The target is methylated-DNA--[protein]-cysteine S-methyltransferase from Gammaproteobacteria: MVNRNYQKIWKVVTLIPEGNIASYGQVADLAGLPGNARLVGRALGRAPAELSLPWHRVVNARRQIAFPVGSAQYQRQKARLAAEGVVFTGRSIPSRFRWQPDLGVLLWQLEY

Our starting antibody Fv, with its heavy (HC) and light (LC) chains each numbered sequentially: VH: QVQLQESGPGLVKPSQTLSLTCSFSGFSLSTSGLGVGWIRQPSGKGLEWLAYINWKDIKLYNPSLKSRLTISKDTSKNQVSLKITSVTAADTAVYFCARVSKGSFDYWGQGTLVTVSS VL: DIQMTQSTSSLSASVGDRVTITCRASQRVYFYLAWYQQKPGKAVKLLIYYTSNLHSGVPSRFSGSGSGTDYTLTISSLQQEDFATYFCQQRRRIPPTFGQGTKLEIK

In silico complex, binder last:
């Protein structure tokens, strides 16, 4: 029923702090699925509603929202990030908002 | 039969270093995924997490106390140690060690009372 | 830090009662929540981890539920040995933090 790889991805995404962003590739790496950035994108769309997954904290490697500029999805994600205090410089988010997790913290939190 | 037991000095004077030892049996910190944490409870108050160490020797500390805490392990002796420097009356508490598995404290010791008093 | 609040510090009940203990987090904890039982002179016991999973050896009368910031522990038919203090604990963020406890007493 629920893909085991999706569950790994969802656990990583739930750990991204408010006001921080992570790339699809970073989420894939931390989920133990290196090279699977596209799978992360798919998993974000499949999350159960009750999880309230903070999908908006996931962006591309250039720290930009992956949806087309001007799309409804772009505006929704930008608004959620702005509500958390994330600031945009043009299309990009400054690197100070990038999630830099401690490996020891993640090992405890992810049940390894 | 996972068991943990704390040992400590009972009484410590202000400004000294408090040293605690957790001795355990029924598991080893050579086993992947396992760790040991320290939690304390002042009289009539809540539980406060202090520190954690795991099988890879990765150490985590409560940020509010980090400058005063040192955790270490001796895997061959099945022991974990915690030191707290520069103690005050606020450090008076029952101190627990507990095994960490899958992110939770699944087995606890009975606790040891440490009183900081002149 | 995430503050965990157990609004009821003491609760009286009788053997056979259904008891619910609540816990509220100051921010979302995404199901990273556990319940513990503490009795005087005895080791603390893990009851529930990840909101609703029973720890090995815990009686099935114990259950956990919740989402977002609001979580509950339920004892479906209270037994004599269940009179204790109960704590919730989040591990979504470091430091993991505990509720102040709910003491369950004989009515």
């Amino acid at each position: 029923m629920v893909n085991r790889n999706y569950q790994k991805i969802w656990k990583v995404v739930t750990l991204i702090p408010e006001g921080n962003i992570a790339s699809y590739g970073q989420v894939a790496d931390l989920a133990g699925l290196p090279g699977n950035a596209r799978l992360v994108g798919r998993a974000l769309g499949r999350a159960p509603a009750e999880l309230s997954l903070p999908w908006h904290r996931v962006v591309n490697a250039r720290r930009q929202i992956a949806f087309p500029v001007g799309s409804a999805q772009y505006q929704r994600q930008k608004a959620r990030l702005a509500a958390e205090g994330v600031v945009f410089t043009g299309r990009s988010i400054p690197s100070r908002f990038r999630w830099q997790p401690d490996l020891g913290v993640l090992l405890w939190q992810l049940e390894y | 039969q996972v068991q943990l037991q704390e040992s400590g000095p009972g009484l410590v004077k202000p400004s000294q270093t408090l040293s605690l030892t957790c001795s355990f049996s029924g598991f080893s910190l050579s086993t992947s995924g396992l760790g040991v944490g320290w939690i304390r409870q002042p009289s009539g108050k809540g539980l406060e997490w202090l520190a954690y160490i795991n099988w890879k020797d990765i150490k985590l500390y409560n940020p509010s106390l980090k400058s005063r805490l040192t955790i270490s392990k001796d895997t061959s002796k099945n022991q974990v140690s915690l030191k707290i420097t520069s103690v005050t009356a606020a450090d008076t508490a029952v101190y627990f060690c507990a095994r960490v598995s899958k992110g939770s404290f699944d087995y606890w010791g009975q606790g040891t009372l440490v009183t900081v008093s002149s | 830090d995430i503050q965990m609040t157990q609004s009821t510090s003491s609760l009286s009940a009788s053997v056979g009662d259904r008891v619910t203990i609540t816990c509220r987090a100051s921010q979302r904890v995404y199901f990273y929540l556990a319940w513990y039982q503490q009795k005087p002179g005895k080791a603390v016991k893990l009851l529930i981890y990840y909101t609703s999973n029973l720890h090995s050896g815990v009686p099935s009368r114990f259950s956990g539920s919740g989402s977002g910031t609001d979580y509950t522990l339920t004892i479906s038919s209270l037994q004599q040995e269940d009179f204790a203090t109960y704590f919730c604990q989040q591990r979504r963020r470091i430091p993991p933090t505990f509720g102040q406890g709910t003491k369950l007493e004989i009515k």

Every structure and outcome here comes from a computed prediction of the interface, and none from measurement.

## Candidate 1

We begin with HC serine 32 to proline and HC glycine 103 to serine, and the pair ranks worse than the starting design, our template. HC Ser32 has no stable contact to lose, but the backbone of HC Gly103 hydrogen-bonds to target Trp108. The edited antibody cannot be placed reliably on the target, so we have no new contacts to read. We keep the template until something outranks it.

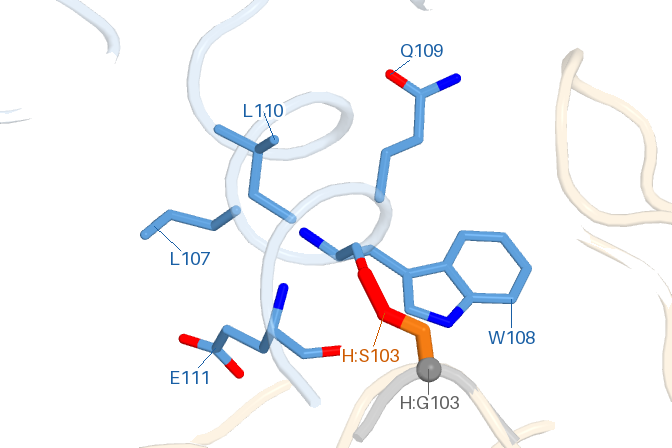
HC glycine 103 to serine near target Trp108 and Gln109, with the old side chain gray, the new one orange and the target's residues blue. In every panel, a dashed line is a polar contact in that particular model; the text counts only contacts that most of the models share.

## Candidate 2

With HC glycine 33 to glutamate and LC tyrosine 32 to phenylalanine, computed binding goes down. HC position 33 only grazes target Tyr112 either way. LC Phe32 still rests on target Leu15 but, lacking a hydroxyl, loses the hydrogen bond to target Thr14. Nearby, LC Tyr50 gains contact with target Lys11, while LC Arg92 loses its bond to the target's Ile16 backbone. Either edit could be responsible.

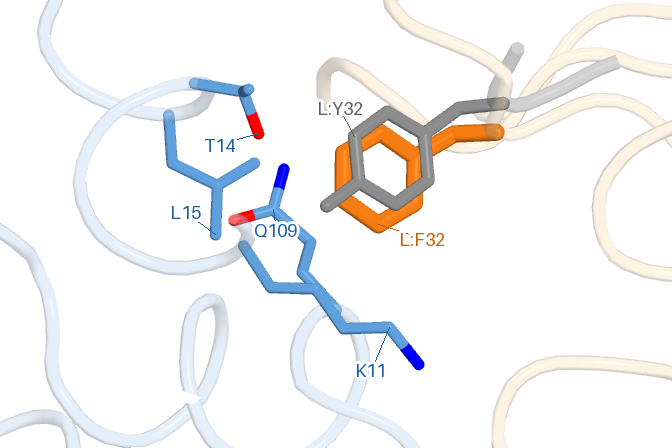
LC tyrosine 32 to phenylalanine beside target Lys11, Thr14 and Leu15.

## Candidate 3

Now take HC glycine 103 to serine alone. It ranks far worse, with no trustworthy complex, and here the cause is isolated. Glycine permits tight approaches and unusual backbone angles, so a side chain may keep this CDR-H3 loop from making its backbone bond to target Trp108.

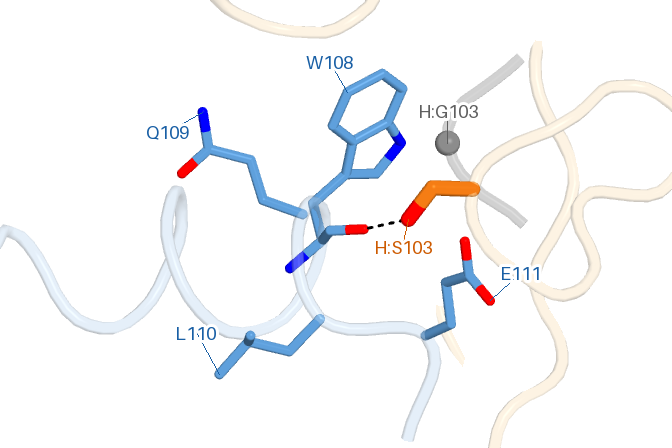
HC glycine 103 to serine with target Trp108, Gln109, Leu110 and Glu111.

## Candidate 4

This candidate combines HC phenylalanine 105 to tyrosine with LC arginine 92 to tryptophan, and is predicted to bind much more weakly. In the template, HC Phe105 lies against target Trp108, and LC Arg92 hydrogen-bonds to the target backbone at Thr14 and Ile16. The new arrangement is uncertain. A rigid ring may lack arginine's reach, or the added hydroxyl may fit poorly beside target Trp108.

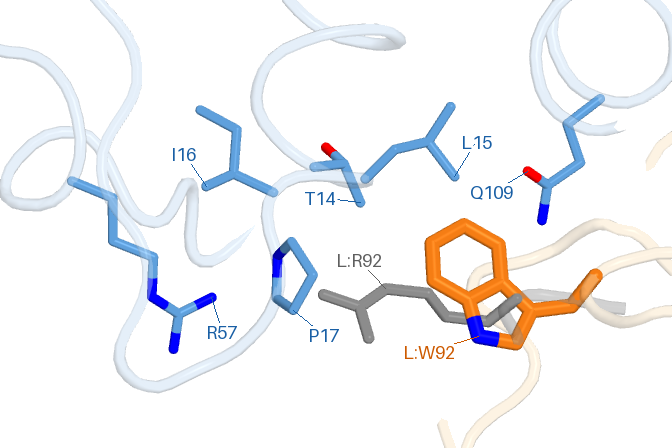
LC arginine 92 to tryptophan near target Thr14, Ile16 and Arg57.

## Candidate 5

LC arginine 91 to leucine and LC arginine 92 to phenylalanine send computed binding sharply down. LC Arg91 has a salt bridge to target Glu111 and a hydrogen bond to the target's Gln109 backbone. Neither replacement side chain can make arginine's polar contacts, but without a dependable structure we cannot tell which loss matters.

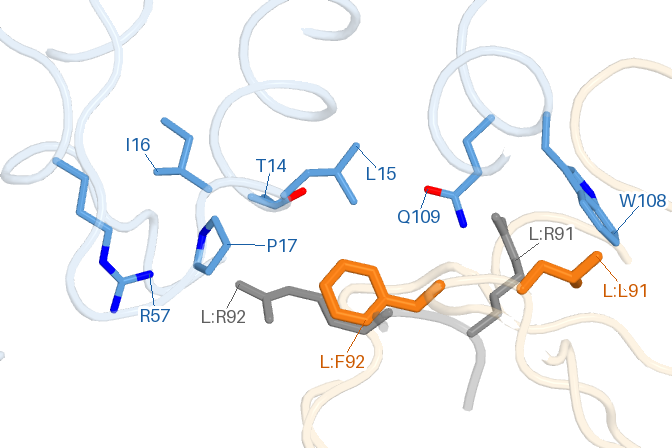
LC arginine 91 to leucine and arginine 92 to phenylalanine, with target Thr14, Ile16, Trp108 and Gln109.

## Candidate 6

Next come HC tyrosine 52 to arginine and LC tyrosine 30 to leucine, which rank far worse. The template's HC Tyr52 leans on target Trp108, and LC Tyr30 covers target Thr14 and Pro54. Losing either flat ring could loosen the fit, although the prediction is too unsure to show how.

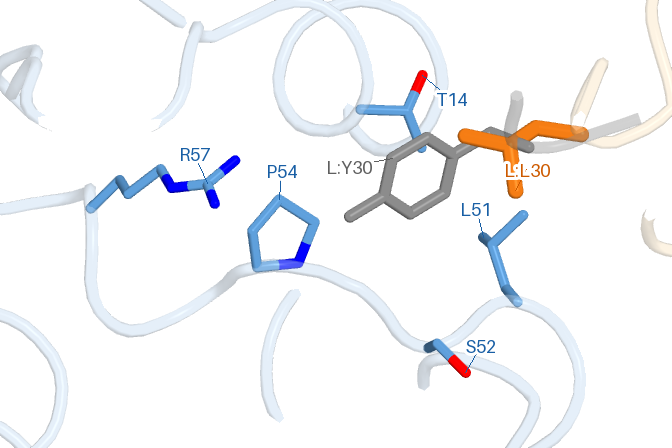
LC tyrosine 30 to leucine beside target Thr14 and Pro54.

## Candidate 7

We change HC serine 32 to arginine and HC leucine 60 to serine, and computed binding drops steeply. No convincing complex emerges. HC Ser32 has no regular partner, whereas HC Leu60 sits against target Gly104, Val105 and Trp108. A small polar serine would probably cover that nonpolar helix face poorly, though the arginine may also contribute.

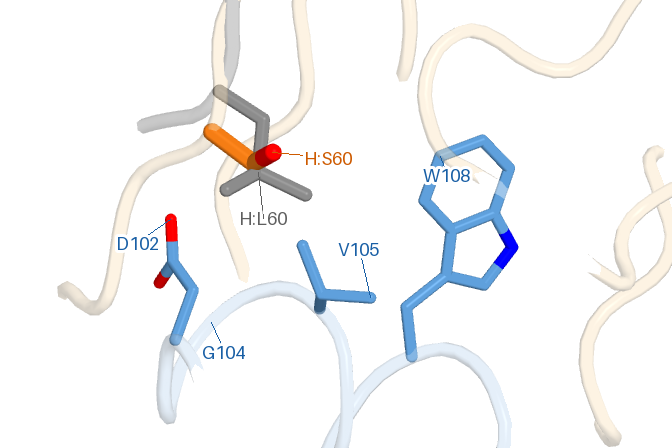
HC leucine 60 to serine facing target Gly104, Val105 and Trp108.

## Candidate 8

Pair HC serine 101 to threonine with LC tyrosine 32 to phenylalanine, and the design ranks better. HC position 101 makes no lasting contact in either form. LC Phe32 gives up the bond to target Thr14 but touches target Lys11 as well as Leu15. LC Phe31 and LC Tyr50 also meet that lysine, and LC Phe31 reaches target Trp10.

There are losses too: LC Arg91's salt bridge, LC Arg92's bond to target Ile16, and HC Trp49's contact with target Trp108. Since the same phenylalanine appears in the worse-ranked candidate 2, its partner edit seems to matter. Both edits enter the template.

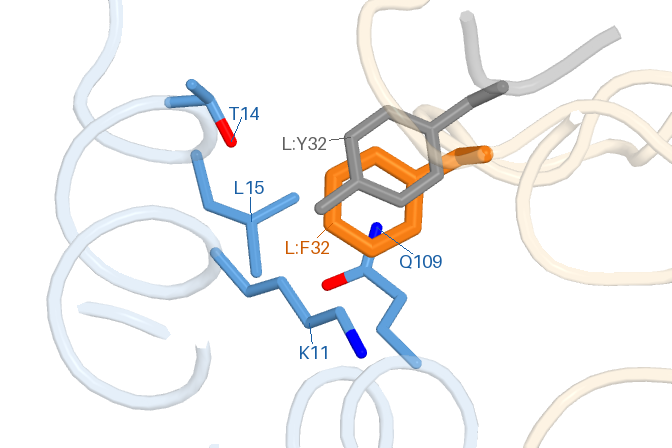
LC tyrosine 32 to phenylalanine among target Lys11, Thr14, Leu15 and Gln109.

## Candidate 9

With HC leucine 60 to tryptophan and LC phenylalanine 31 to glutamine, the antibody is predicted to bind far more weakly. Its placement is unresolved. Tryptophan may be too bulky where HC Leu60 meets target Val105, and glutamine may be a poor substitute for a ring spanning target Trp10, Lys11, Thr14 and Leu51.

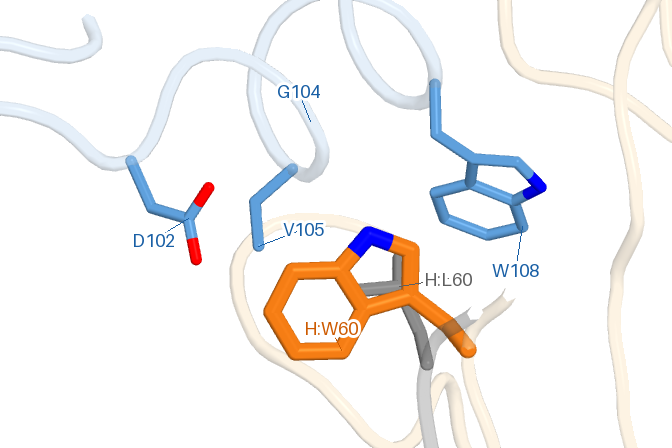
HC leucine 60 to tryptophan near target Gly104, Val105 and Trp108.

## Candidate 10

After LC leucine 33 to histidine and LC proline 96 to alanine, computed binding goes up. LC Ala96 touches target Trp108 as the proline does, and LC position 33 has no consistent contact before or after. Its neighbour LC Phe32, however, now reaches target Leu110. A small loop adjustment from either edit could explain that, and we carry both forward.

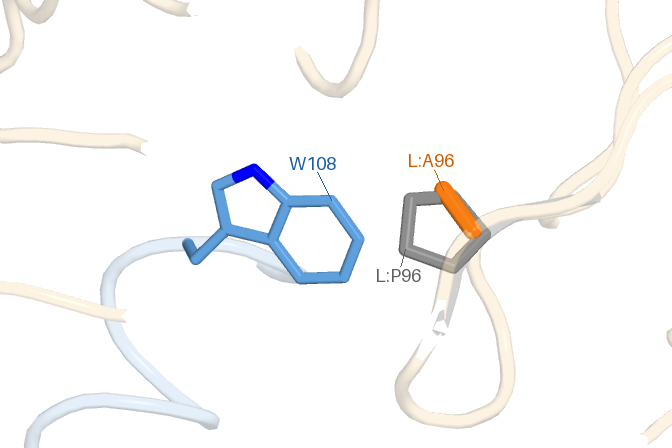
LC proline 96 to alanine beside target Trp108.

## Candidate 11

HC serine 32 to proline comes with LC arginine 93 to asparagine, and this candidate is predicted to bind more tightly. LC Arg93 only brushes target Leu15, Ile16, Pro17 and Gln109, and the asparagine brushes just the last. HC position 32 still has no firm contact, so the edited residues' own contacts explain little. Elsewhere HC Trp55 settles against target Tyr112, suggesting an indirect effect. This becomes the template.

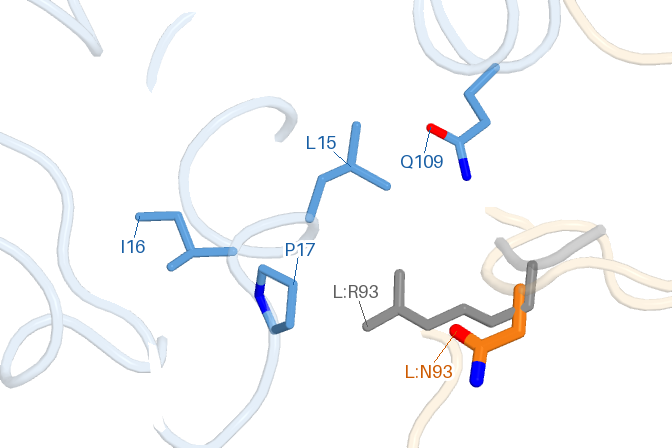
LC arginine 93 to asparagine with target Leu15, Ile16, Pro17 and Gln109.

## Candidate 12

HC valine 100 to isoleucine and LC phenylalanine 31 to tryptophan together rank much worse. HC position 100 skims target Trp108 either way. LC Trp31 keeps target Trp10, Lys11 and Leu51 but loses Thr14, while LC Tyr30 leaves target Pro54 and LC Phe32 leaves target Leu110. HC Trp55 also parts from target Tyr112. Perhaps the larger ring displaces CDR-L1, though we cannot rule out the isoleucine.

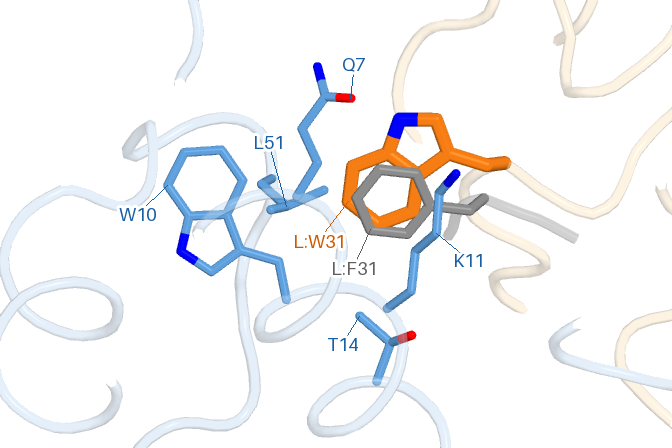
LC phenylalanine 31 to tryptophan among target Trp10, Lys11, Thr14 and Leu51.

## Candidate 13

The edits are HC tyrosine 52 to valine and LC arginine 28 to valine, and computed binding falls a long way. HC Val52 still meets target Trp108, now joined by HC Val100, but offers less surface than a ring. LC Val28 loses the arginine's contact with target Ser52, and LC Phe31 comes away from target Trp10, Lys11 and Thr14. The cost could lie in either chain.

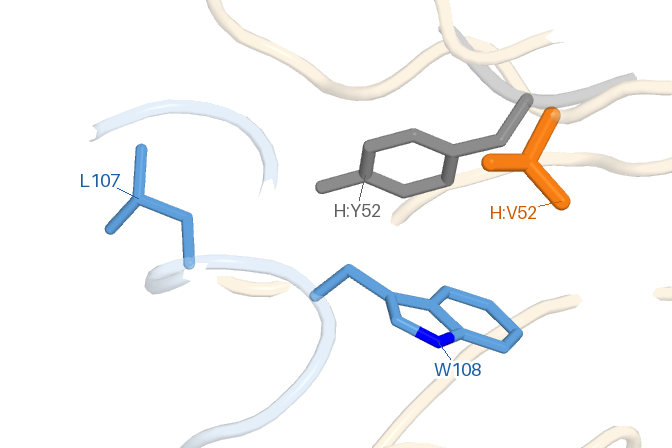
HC tyrosine 52 to valine beside target Leu107 and Trp108.

## Candidate 14

We try LC phenylalanine 31 to leucine with LC arginine 92 to proline. The result ranks far worse and yields no credible structure. Proline has neither the side chain to reach the target backbone at Thr14 and Ile16 nor a backbone NH, and it may disturb the main-chain bond to target Gln109. Leucine, meanwhile, may cover less of the patch around target Trp10.

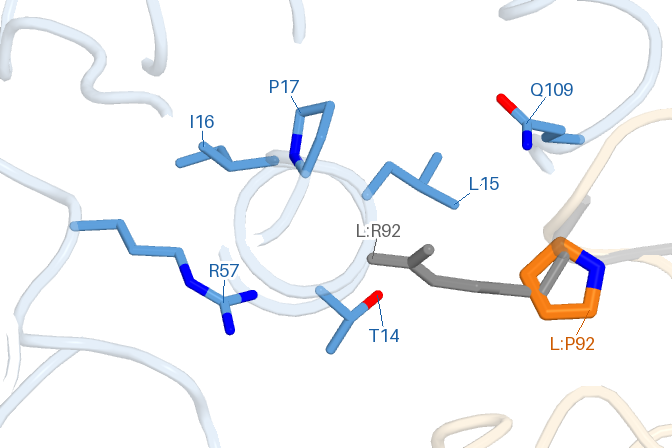
LC arginine 92 to proline near target Thr14, Ile16 and Gln109.

## Candidate 15

LC phenylalanine 31 to glutamate and LC phenylalanine 32 to aspartate give a design predicted to bind much more weakly. LC Asp32 forms a salt bridge with target Lys11, but the ring's contacts with target Leu15, Gln109 and Leu110 disappear, and LC Glu31 finds no stable partner. LC Tyr30, LC Tyr50 and HC Trp55 lose contacts too. Apparently, pairing with the lysine's charge cannot replace broad aromatic packing.

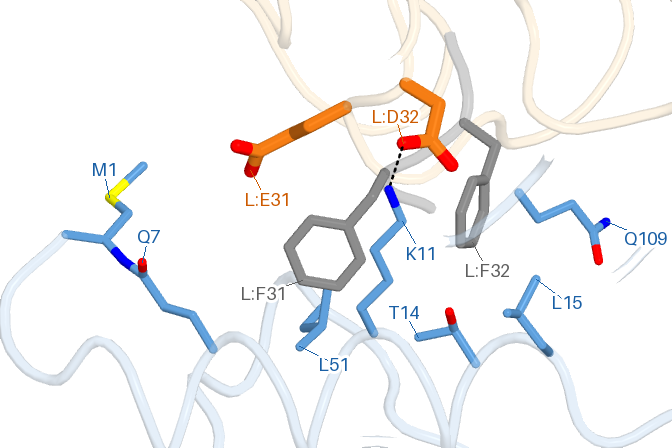
LC phenylalanine 31 to glutamate and phenylalanine 32 to aspartate, with target Lys11, Thr14, Leu15 and Leu51.

## Candidate 16

With LC phenylalanine 32 to tyrosine and LC arginine 92 to tyrosine, computed binding goes far down. LC Tyr32 hydrogen-bonds to target Thr14 and the Lys11 backbone, but leaves target Gln109 and Leu110. LC Tyr92 removes a positive charge near target Arg57 and keeps the bonds to target Thr14 and Gln109, yet loses the one to Ile16. LC Phe31 also slips off target Trp10 and Lys11. The new bonds and charge relief seem not to repay these losses.

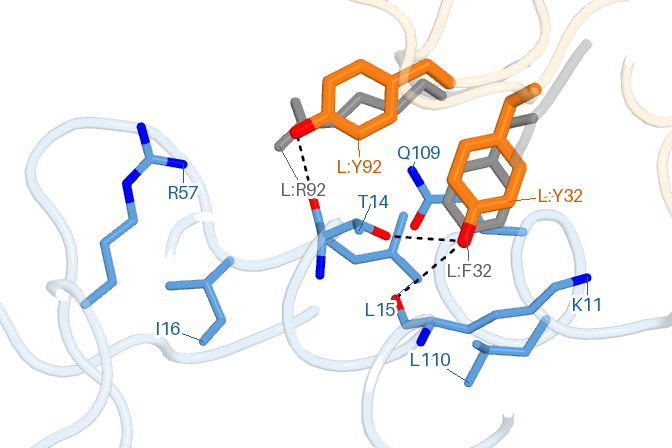
LC phenylalanine 32 to tyrosine and arginine 92 to tyrosine, with target Lys11, Thr14, Ile16 and Arg57.

## Candidate 17

LC arginine 91 to methionine, on its own, ranks better. In this template the arginine has no salt bridge and simply lies against target Trp108. Methionine keeps that contact and adds a hydrogen bond from its backbone to target Gln109. HC Ile58, Leu60 and Val100 also close onto target Leu103, Gly104 and Trp108, respectively. A flexible, uncharged side chain probably suits this spot beside the tryptophan, and we keep it.

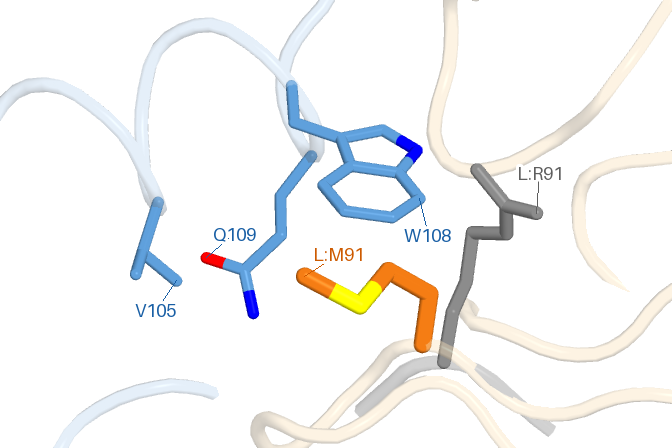
LC arginine 91 to methionine beside target Val105, Trp108 and Gln109.

## What this target wants

Candidate 17 is our best design and ranks far better than the start. It carries HC Pro32 and Thr101, with LC Phe32, His33, Met91, Asn93 and Ala96, and its interface is predicted with confidence.

Here is its sequence: VH: QVQLQESGPGLVKPSQTLSLTCSFSGFSLSTPGLGVGWIRQPSGKGLEWLAYINWKDIKLYNPSLKSRLTISKDTSKNQVSLKITSVTAADTAVYFCARVTKGSFDYWGQGTLVTVSS VL: DIQMTQSTSSLSASVGDRVTITCRASQRVYFFHAWYQQKPGKAVKLLIYYTSNLHSGVPSRFSGSGSGTDYTLTISSLQQEDFATYFCQQMRNIPATFGQGTKLEIK

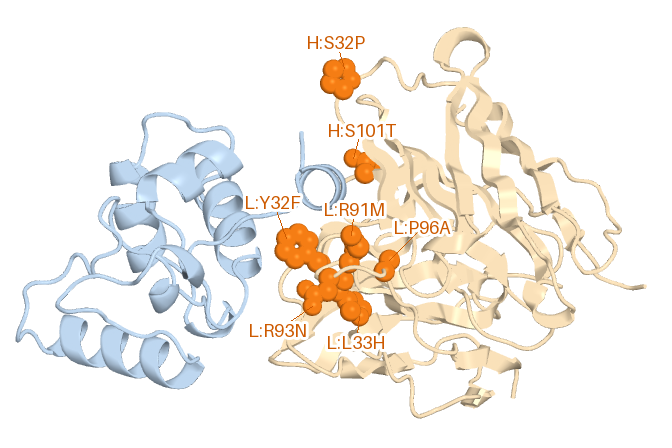
The whole final complex, with the target pale blue, the binder pale orange and side chains that differ from the start as orange spheres.

The predictions favor an aromatic and nonpolar enclosure for target Trp108, built from HC Trp49, Tyr52, Leu60, Val100 and Phe105 and LC Met91, Ile94 and Ala96. HC Lys102 and Gly103 bond to that tryptophan's backbone, and the lysine also pairs with target Glu111. Single edits give our clearest evidence: glycine over serine at HC 103, and methionine over arginine at LC 91.

Along the target helix from Trp10 to Leu15, the predictions favor the rings of LC Tyr30, Phe31 and Phe32. They also favor LC Arg92 reaching the target backbone at Thr14 and Ile16, despite target Arg57 nearby.

They disfavor acidic residues at LC 31 and 32, other replacements tried for LC Phe31, rings at LC 92, loss of the ring at HC 52, and a much smaller or larger residue at HC 60. Those warnings come from paired edits, so each position's share remains an inference.